User: The target is a bacterial BrnT family toxin: MKKMIFEWDDKKNTSNKRSHGVSFEEAQTVFFDENAIEFDDPDHSIQEERFILLGLSQSLKVLVVCHCYRIDESKIRIISARKATKKEQGVYLRRSL

The starting antibody Fv, with each chain numbered sequentially, is: VH: QVQLQESGPGLVKPSETLSLTCTVSGFSFKYSFWHWVRQAPGKGLEWLGVISSDGETDYNTPFTSRLTISVDTSKNQFSLKLSSVTAADTAVYYCARLRGFSLEHWGQGTLVTVSS VL: EIVLTQSPDFQSVTPKEKVTITCRASQSVGIFRHWYQQKPDQSPKLLIKHVRNLQSGIPSRFSGSGSGTDFTLTINSLEAEDAATYYCQQSFSLPYTFGQGTKLEIK

The two are predicted to dock like this:
Amino acid sequence: MKKMIFEWDDKKNTSNKRSHGVSFEEAQTVFFDENAIEFDDPDHSIQEERFILLGLSQSLKVLVVCHCYRIDESKIRIISARKATKKEQGVYLRRSL
Amino acid sequence: QVQLQESGPGLVKPSETLSLTCTVSGFSFKYSFWHWVRQAPGKGLEWLGVISSDGETDYNTPFTSRLTISVDTSKNQFSLKLSSVTAADTAVYYCARLRGFSLEHWGQGTLVTVSS
Amino acid sequence: EIVLTQSPDFQSVTPKEKVTITCRASQSVGIFRHWYQQKPDQSPKLLIKHVRNLQSGIPSRFSGSGSGTDFTLTINSLEAEDAATYYCQQSFSLPYTFGQGTKLEIK
């Protein structure tokens, strides 16, 4: 039995922390928010399908997490993450109520 | 529009090999994960295994010695072989496509009966 | 493997009533929990993925929610066409597993 494994590019994690103030370590915790909302991202799917997850991190921040699934079905690749805008936070809060 | 269609013999004798093929249309066969699920009459759903378009497989534990899943990308097909069947293997067999870690597209299913 | 236990196994329901089906996982599975509807002699149909995300074309009377290892499917105003068997499923880890199913019938 394989457990879900999160992966990412370490250089991308570093730049994401610098530019967005969000680490991928924090972003992965959004995948345990039962109220998270997933959206397709078909315009960026060339070699892999990409998705966006909008949800609450363990640090109680609403994040937007861009990710894809790897060939090994037990892996989620985090591509980028940022804090949700106020409009996006509204979408999240309305769905979670 | 993605379509999956199961095909193969509907009757298999005990101890023989059950063989099914799923033909996929309306979507790129590359970059996908292809699953087999079965349902015995009047019973629930049982996951059998998965194959990636690159040929990597994983099988449910009770089936690891009897189950082979294979893929033929030139024909947009993936297949199931289950050896040494018994009456307990009588079921409707479904192929399905994984998308975003959920089984989003399903074939219509085909009943396979194991009977002498 | 991760065991999913649904409740109830069977329910006979009056139209327009609210129905709740619960699925309990034997461990935490994050958002990797889904609901399928299966009508007689039909393939399963994905209703809700990732706990609460309603699939396109599914009526808004269907909703999902989760709390810890429990997650629920709710039908807020049952319609006659909702008579079916409902399955929860986890895709957190292989092997994927389904709940045993909940059969809904109309009174």

None of these binders has been made or tested, so all structures and outcomes are predictions.

The first mutant has VH D to W at position 58, plus VL F to L at 32, R to K at 33 and L to E at 94. VH D58 has no steady partner. VL F32 rests against target F31 and I76, VL R33 salt-bridges target E34, and VL L94 shares a backbone hydrogen bond with target K2. Which binds more strongly, mutant or start?

Advisor: The start is predicted to, and remains the current lead. The mutant cannot be placed reliably, and no single swap can be blamed.

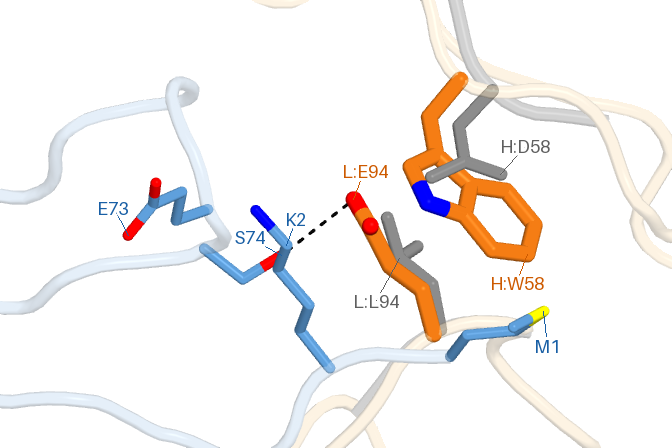
VL L94E and VH D58W near target K2 and S74, with old side chains gray, new ones orange and target residues blue. Throughout, dashed lines are the polar contacts of just the one model drawn; only those that persist from model to model count as bonds in the text.

User: VH R99 salt-bridges target D40 and E49 and leans on F51. How does R to L at position 99 fare?

Advisor: Far worse in the prediction, with no dependable pose. Leucine cannot pair with those acids, which probably explains the loss.

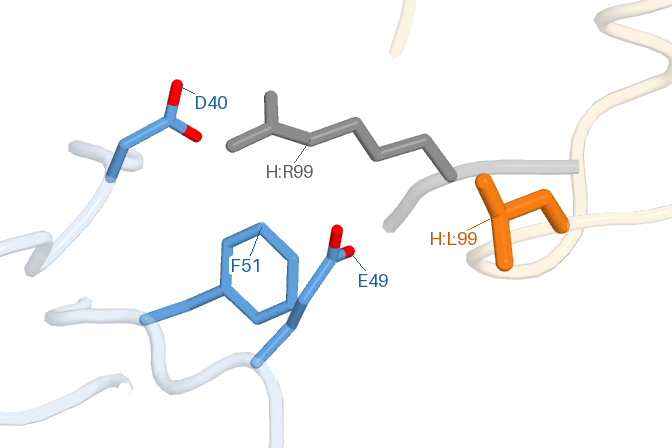
VH R99L beside target D40, E49 and F51.

User: Take VH F to Y at position 33 with VL G to E at 30. The phenylalanine contacts target R70 and I71, while the glycine grazes target F31 and F32. Does this damage binding?

Advisor: It does; predicted binding suffers badly. The placement is uncertain, and either the added hydroxyl or the new charge could be responsible.

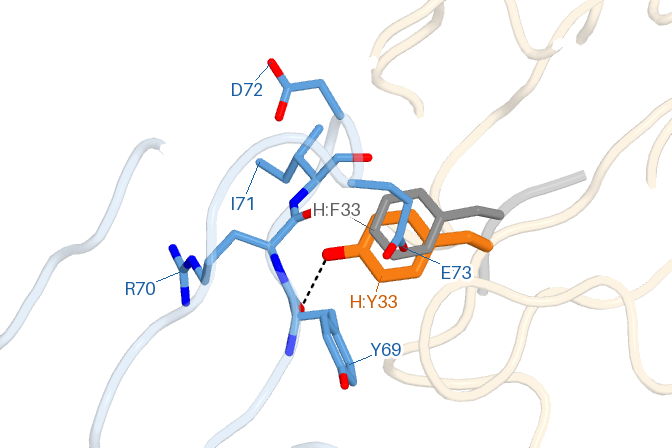
VH F33Y near target Y69, R70 and I71.

User: Consider VH S to N at position 52 and R to K at 99, with VL F to Y at 92 and S to D at 93. VH S52 brushes target I71, and VH R99 holds the two acids. VL F92 meets target M4 and F32, and VL S93 skims target K2 and K3. Is affinity reduced?

Advisor: Yes, computed affinity drops, and no clear pose emerges. Keeping a positive charge at VH 99 is not enough in this combination.

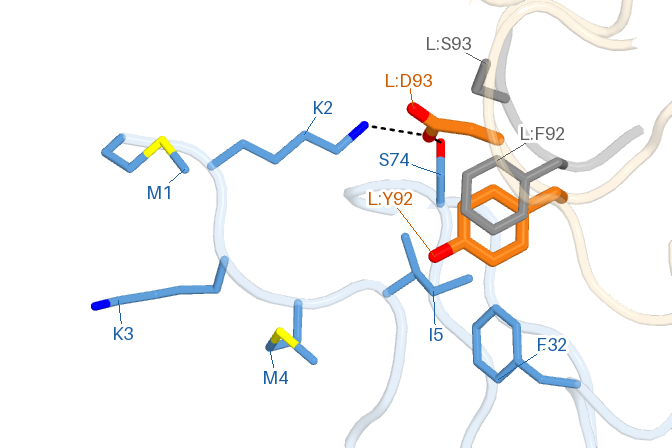
VL F92Y and S93D near target K2, K3, M4 and F32.

User: VL H50 hydrogen-bonds to target E38, and VL N53 to the backbone of target A36. Will H to Y at position 50 with N to K at 53 bind worse?

Advisor: Yes, it is expected to. Both replacements are larger and might disturb those bonds, but there is no trustworthy pose to confirm that.

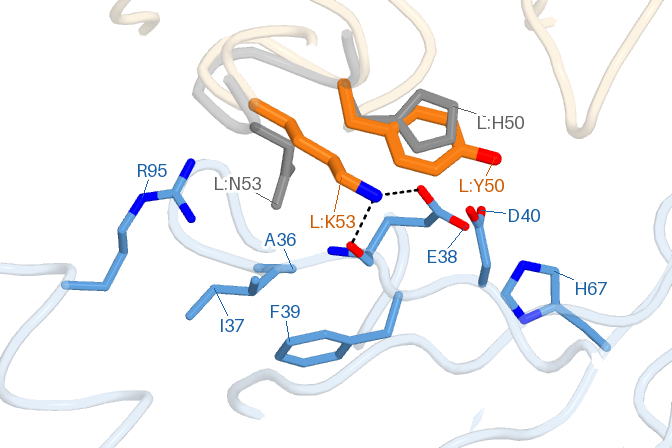
VL H50Y and N53K near target A36, E38 and R95.

User: In VL, take I to G at position 31, F to W at 32, V to N at 51 and N to E at 53. The isoleucine bonds backbone to backbone with target F31 and touches L53. The others meet target F31 and I76, E34, and A36, respectively. What is the outcome?

Advisor: Severely impaired binding is predicted, without a settled pose. Reshaping the hydrophobic pair against target F31 may contribute, though nothing isolates it.

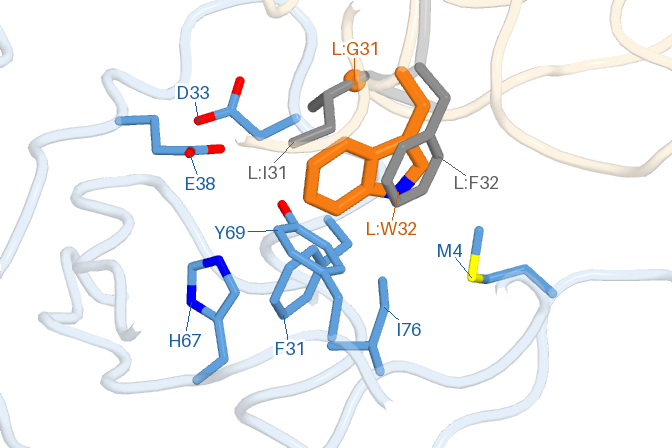
VL I31G and F32W, laid onto the earlier design's pose, near target F31, Y69 and I76.

User: Rank VH R to T at position 99 plus VL N to D at 53 against the current lead. The arginine pairs with target D40 and E49, and the asparagine bonds to target A36.

Advisor: The current lead is predicted to bind far more strongly. The mutant's contacts are unresolved, but removing a positive charge and adding a negative one plausibly suits this acidic surface poorly.

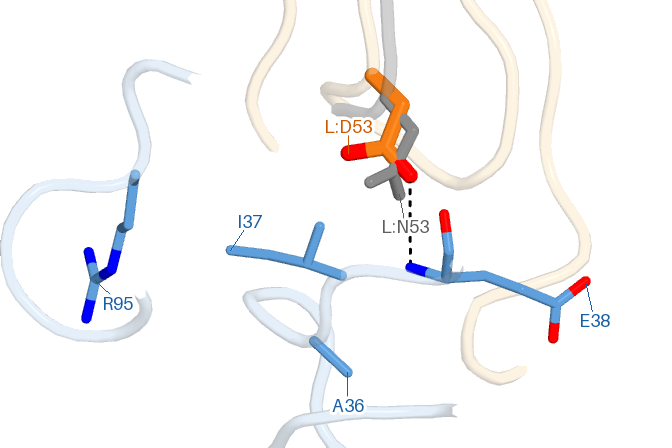
VL N53D near target A36, I37 and E38.

User: VH R97 salt-bridges target E49, and VL F32 lies against target F31 and I76. How does VH R to W at position 97 with VL F to L at 32 fare?

Advisor: It fares worse in the model, with no reliable placement. Losing the charge, the phenyl ring or both could account for that.

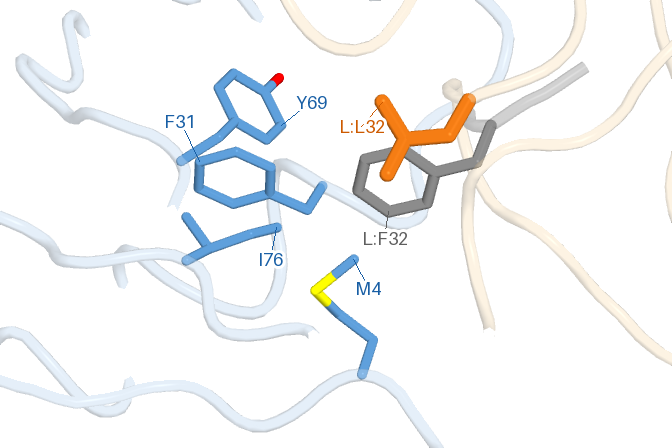
VL F32L among target F31, Y69 and I76.

User: Does VH F to S at position 33 with VL G to E at 30 damage binding? Again, the phenylalanine meets target R70 and I71, and the glycine skirts target F31 and F32.

Advisor: It does; modelled binding suffers and the pose is uncertain, so the start still leads. Both mutants carrying this glutamate lose, but both also replace VH F33.

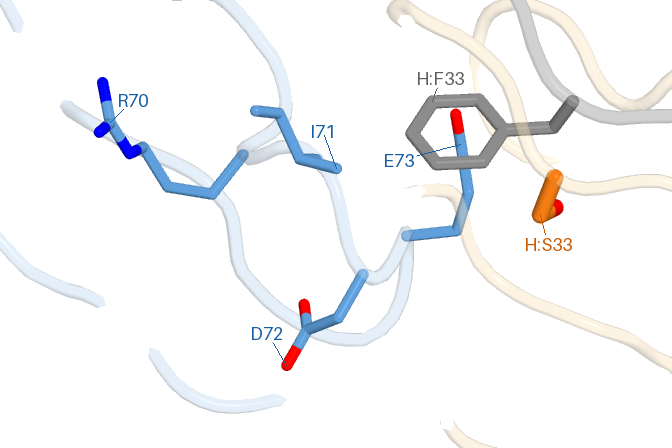
VH F33S near target R70, I71 and D72.

User: In VL, take R to K at position 52 and N to Q at 53. The arginine bonds to the backbones of target N35 and R95, close to R95's positive charge, and the asparagine bonds to target A36. Is affinity reduced?

Advisor: No, predicted affinity rises, and this becomes the current lead. VL K52 hydrogen-bonds to target N35 and the R95 backbone, while VL Q53 reaches the backbone of target E38. Lysine may ease repulsion and glutamine may benefit from its length, but their shares cannot be separated.

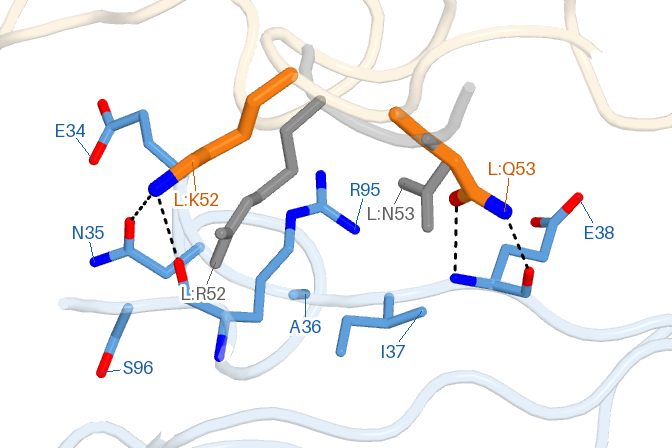
VL R52K and N53Q near target N35, A36, E38 and R95.

User: VL G30 makes only glancing contact with target F31 and F32. Will G to N at position 30 bind worse?

Advisor: Yes, far worse by prediction, with no credible pose. So faint a contact does not explain that. The loop may need glycine's small size or backbone freedom, which would also fit the glutamate mutants.

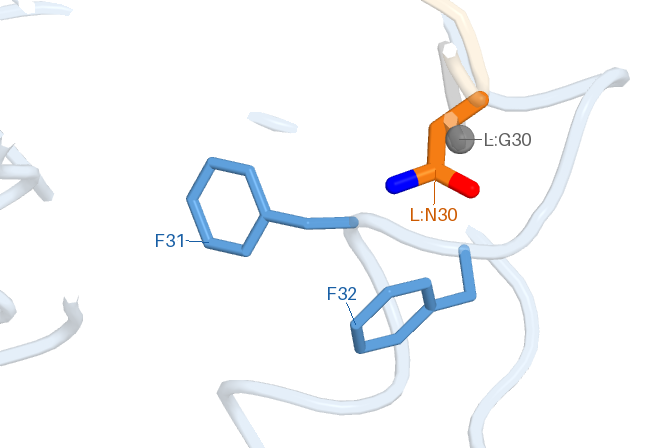
VL G30N beside target F31 and F32.

User: VH E56 touches target I71, and VH L98 touches target Y69. Characterise E to H at position 56 with L to D at 98.

Advisor: Computed binding is about unchanged, so neither swap is kept. The histidine contacts target D72, and the aspartate just reaches target I71. VH F101 loses target H67, while VL F32 and Q53 gain packing against target Y69 and E38, respectively, perhaps balancing the losses.

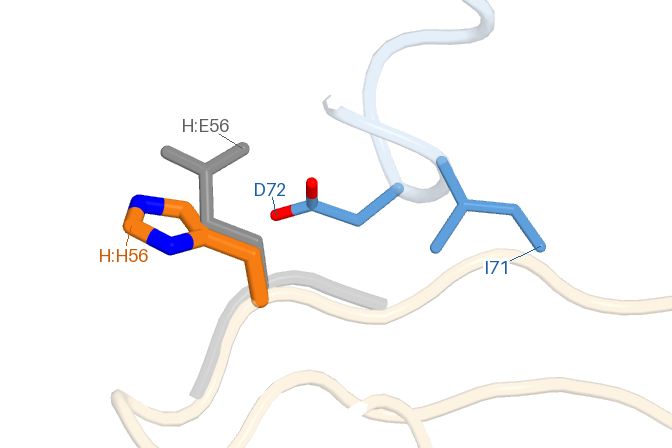
VH E56H beside target I71 and D72.

User: VL L94 has its backbone bond to target K2 and also rests on target S74. Does L to S at position 94 damage binding?

Advisor: It doesn't; predicted binding improves, making this the current lead. Serine only grazes target S74, and the backbone bond is gone, so the contacts do not explain the gain.

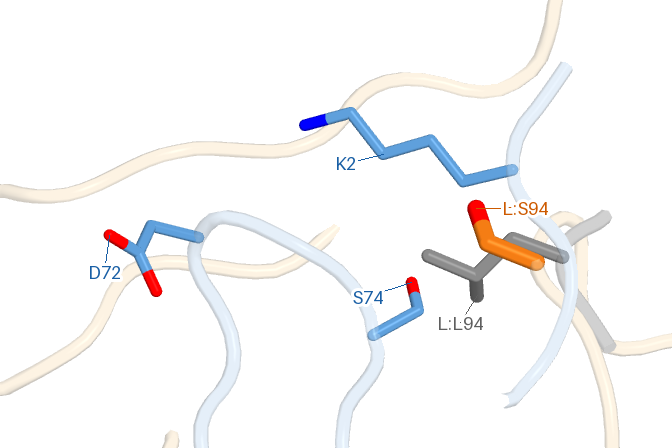
VL L94S near target K2, D72 and S74.

User: VH F101 nestles against target H67, Y69 and I76. Does F to I at position 101 reduce affinity?

Advisor: Yes, it lowers the expected affinity. Isoleucine keeps target Y69 and adds M4 but loses H67 and I76. VH L98 also leaves target Y69, although VL Q53 gains target I37. The broad ring probably fills this site better in the current lead.

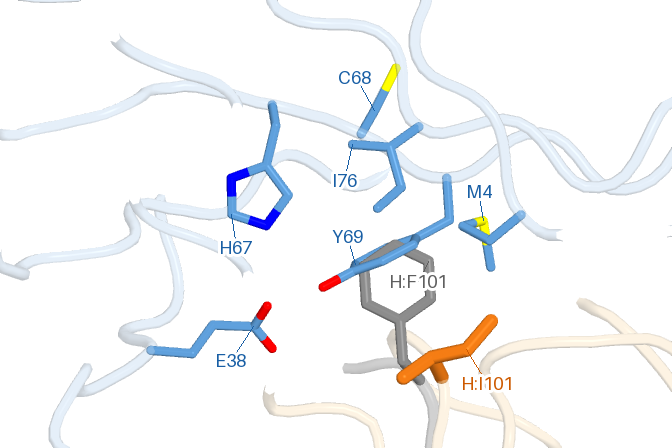
VH F101I among target M4, H67, Y69 and I76.

User: In VH, combine Y to G at position 31, E to N at 56, L to G at 98 and F to I at 101. On the target, the tyrosine touches Q47 and E48, the glutamate now D72, the leucine Y69, and the phenylalanine H67, Y69 and I76. Is binding worse?

Advisor: No, it is predicted to be better, and this becomes the current lead. VH N56 and S52 both settle against target I71, and VH I101 holds target Y69. VH G31 hardly reaches target E49, and VH G98 has no steady partner. Since the isoleucine loses alone, the other swaps apparently offset or accommodate it.

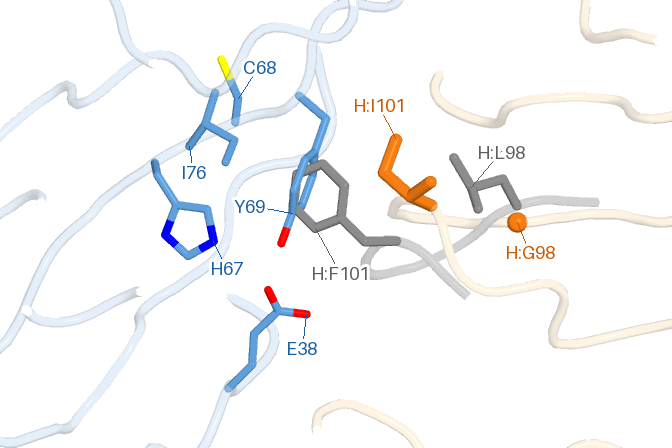
VH F101I and L98G near target H67, Y69 and I76.

User: Characterise VH D to Y at position 58 with VL G to Y at 30, V to G at 51 and F to P at 92. The aspartate lightly touches target I71 and S74, the glycine target F31 and F32, and the valine target E34. The phenylalanine sits against target I5 and F32.

Advisor: Modelled binding is impaired. VL Y30 meets target F32, and the VL P92 backbone bonds to target S74, while VH Y58 and VL G51 lack steady contacts. Despite gains elsewhere, VL I31 loses its backbone bond and packing with target F31, a likely cost.

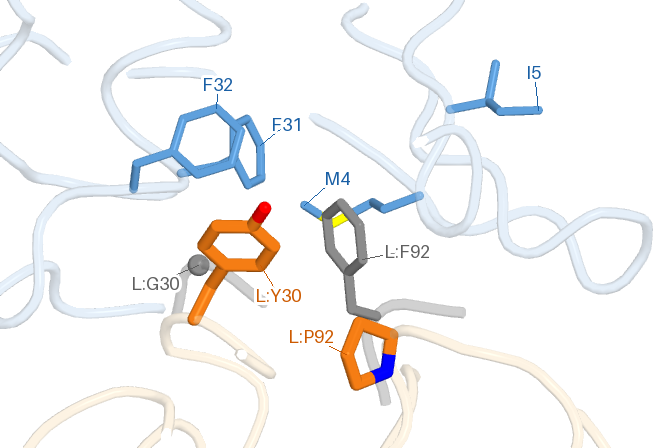
VL F92P and G30Y near target I5, F31 and F32.

User: Which design is best overall?

Advisor: The one carrying VH G31, N56, G98 and I101 with VL K52, Q53 and S94. It is predicted to bind far better than the start, with moderate confidence in its interface: VH: QVQLQESGPGLVKPSETLSLTCTVSGFSFKGSFWHWVRQAPGKGLEWLGVISSDGNTDYNTPFTSRLTISVDTSKNQFSLKLSSVTAADTAVYYCARGRGISLEHWGQGTLVTVSS VL: EIVLTQSPDFQSVTPKEKVTITCRASQSVGIFRHWYQQKPDQSPKLLIKHVKQLQSGIPSRFSGSGSGTDFTLTINSLEAEDAATYYCQQSFSSPYTFGQGTKLEIK

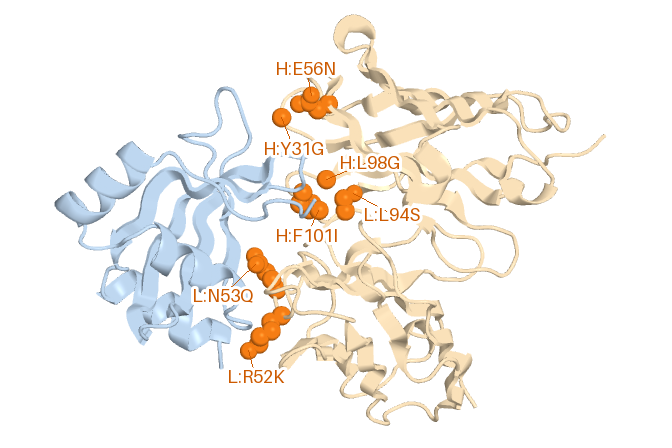
The final complex, with the target pale blue, the binder pale orange and side chains that differ from the start as orange spheres.

User: What does this target want from a binder?

Advisor: The predictions favor hydrophobic packing alongside positive charges. VL I31, F32 and F92 cover target I5, F31, F32, L53 and I76, with a backbone bond to F31. VH F33 and I101 meet target Y69, and VH V50, S52 and N56 gather around target I71. VH R99, VL R33 and VL K49 pair with target D40, E34 and E38, respectively. Hydrogen-bonding lysine and glutamine are favored together at VL 52 and 53, and serine over leucine at VL 94.

The clearest things to avoid are replacing VH R99 with an uncharged residue and giving VL G30 a side chain. Isoleucine at VH 101 is favored only with its accompanying swaps.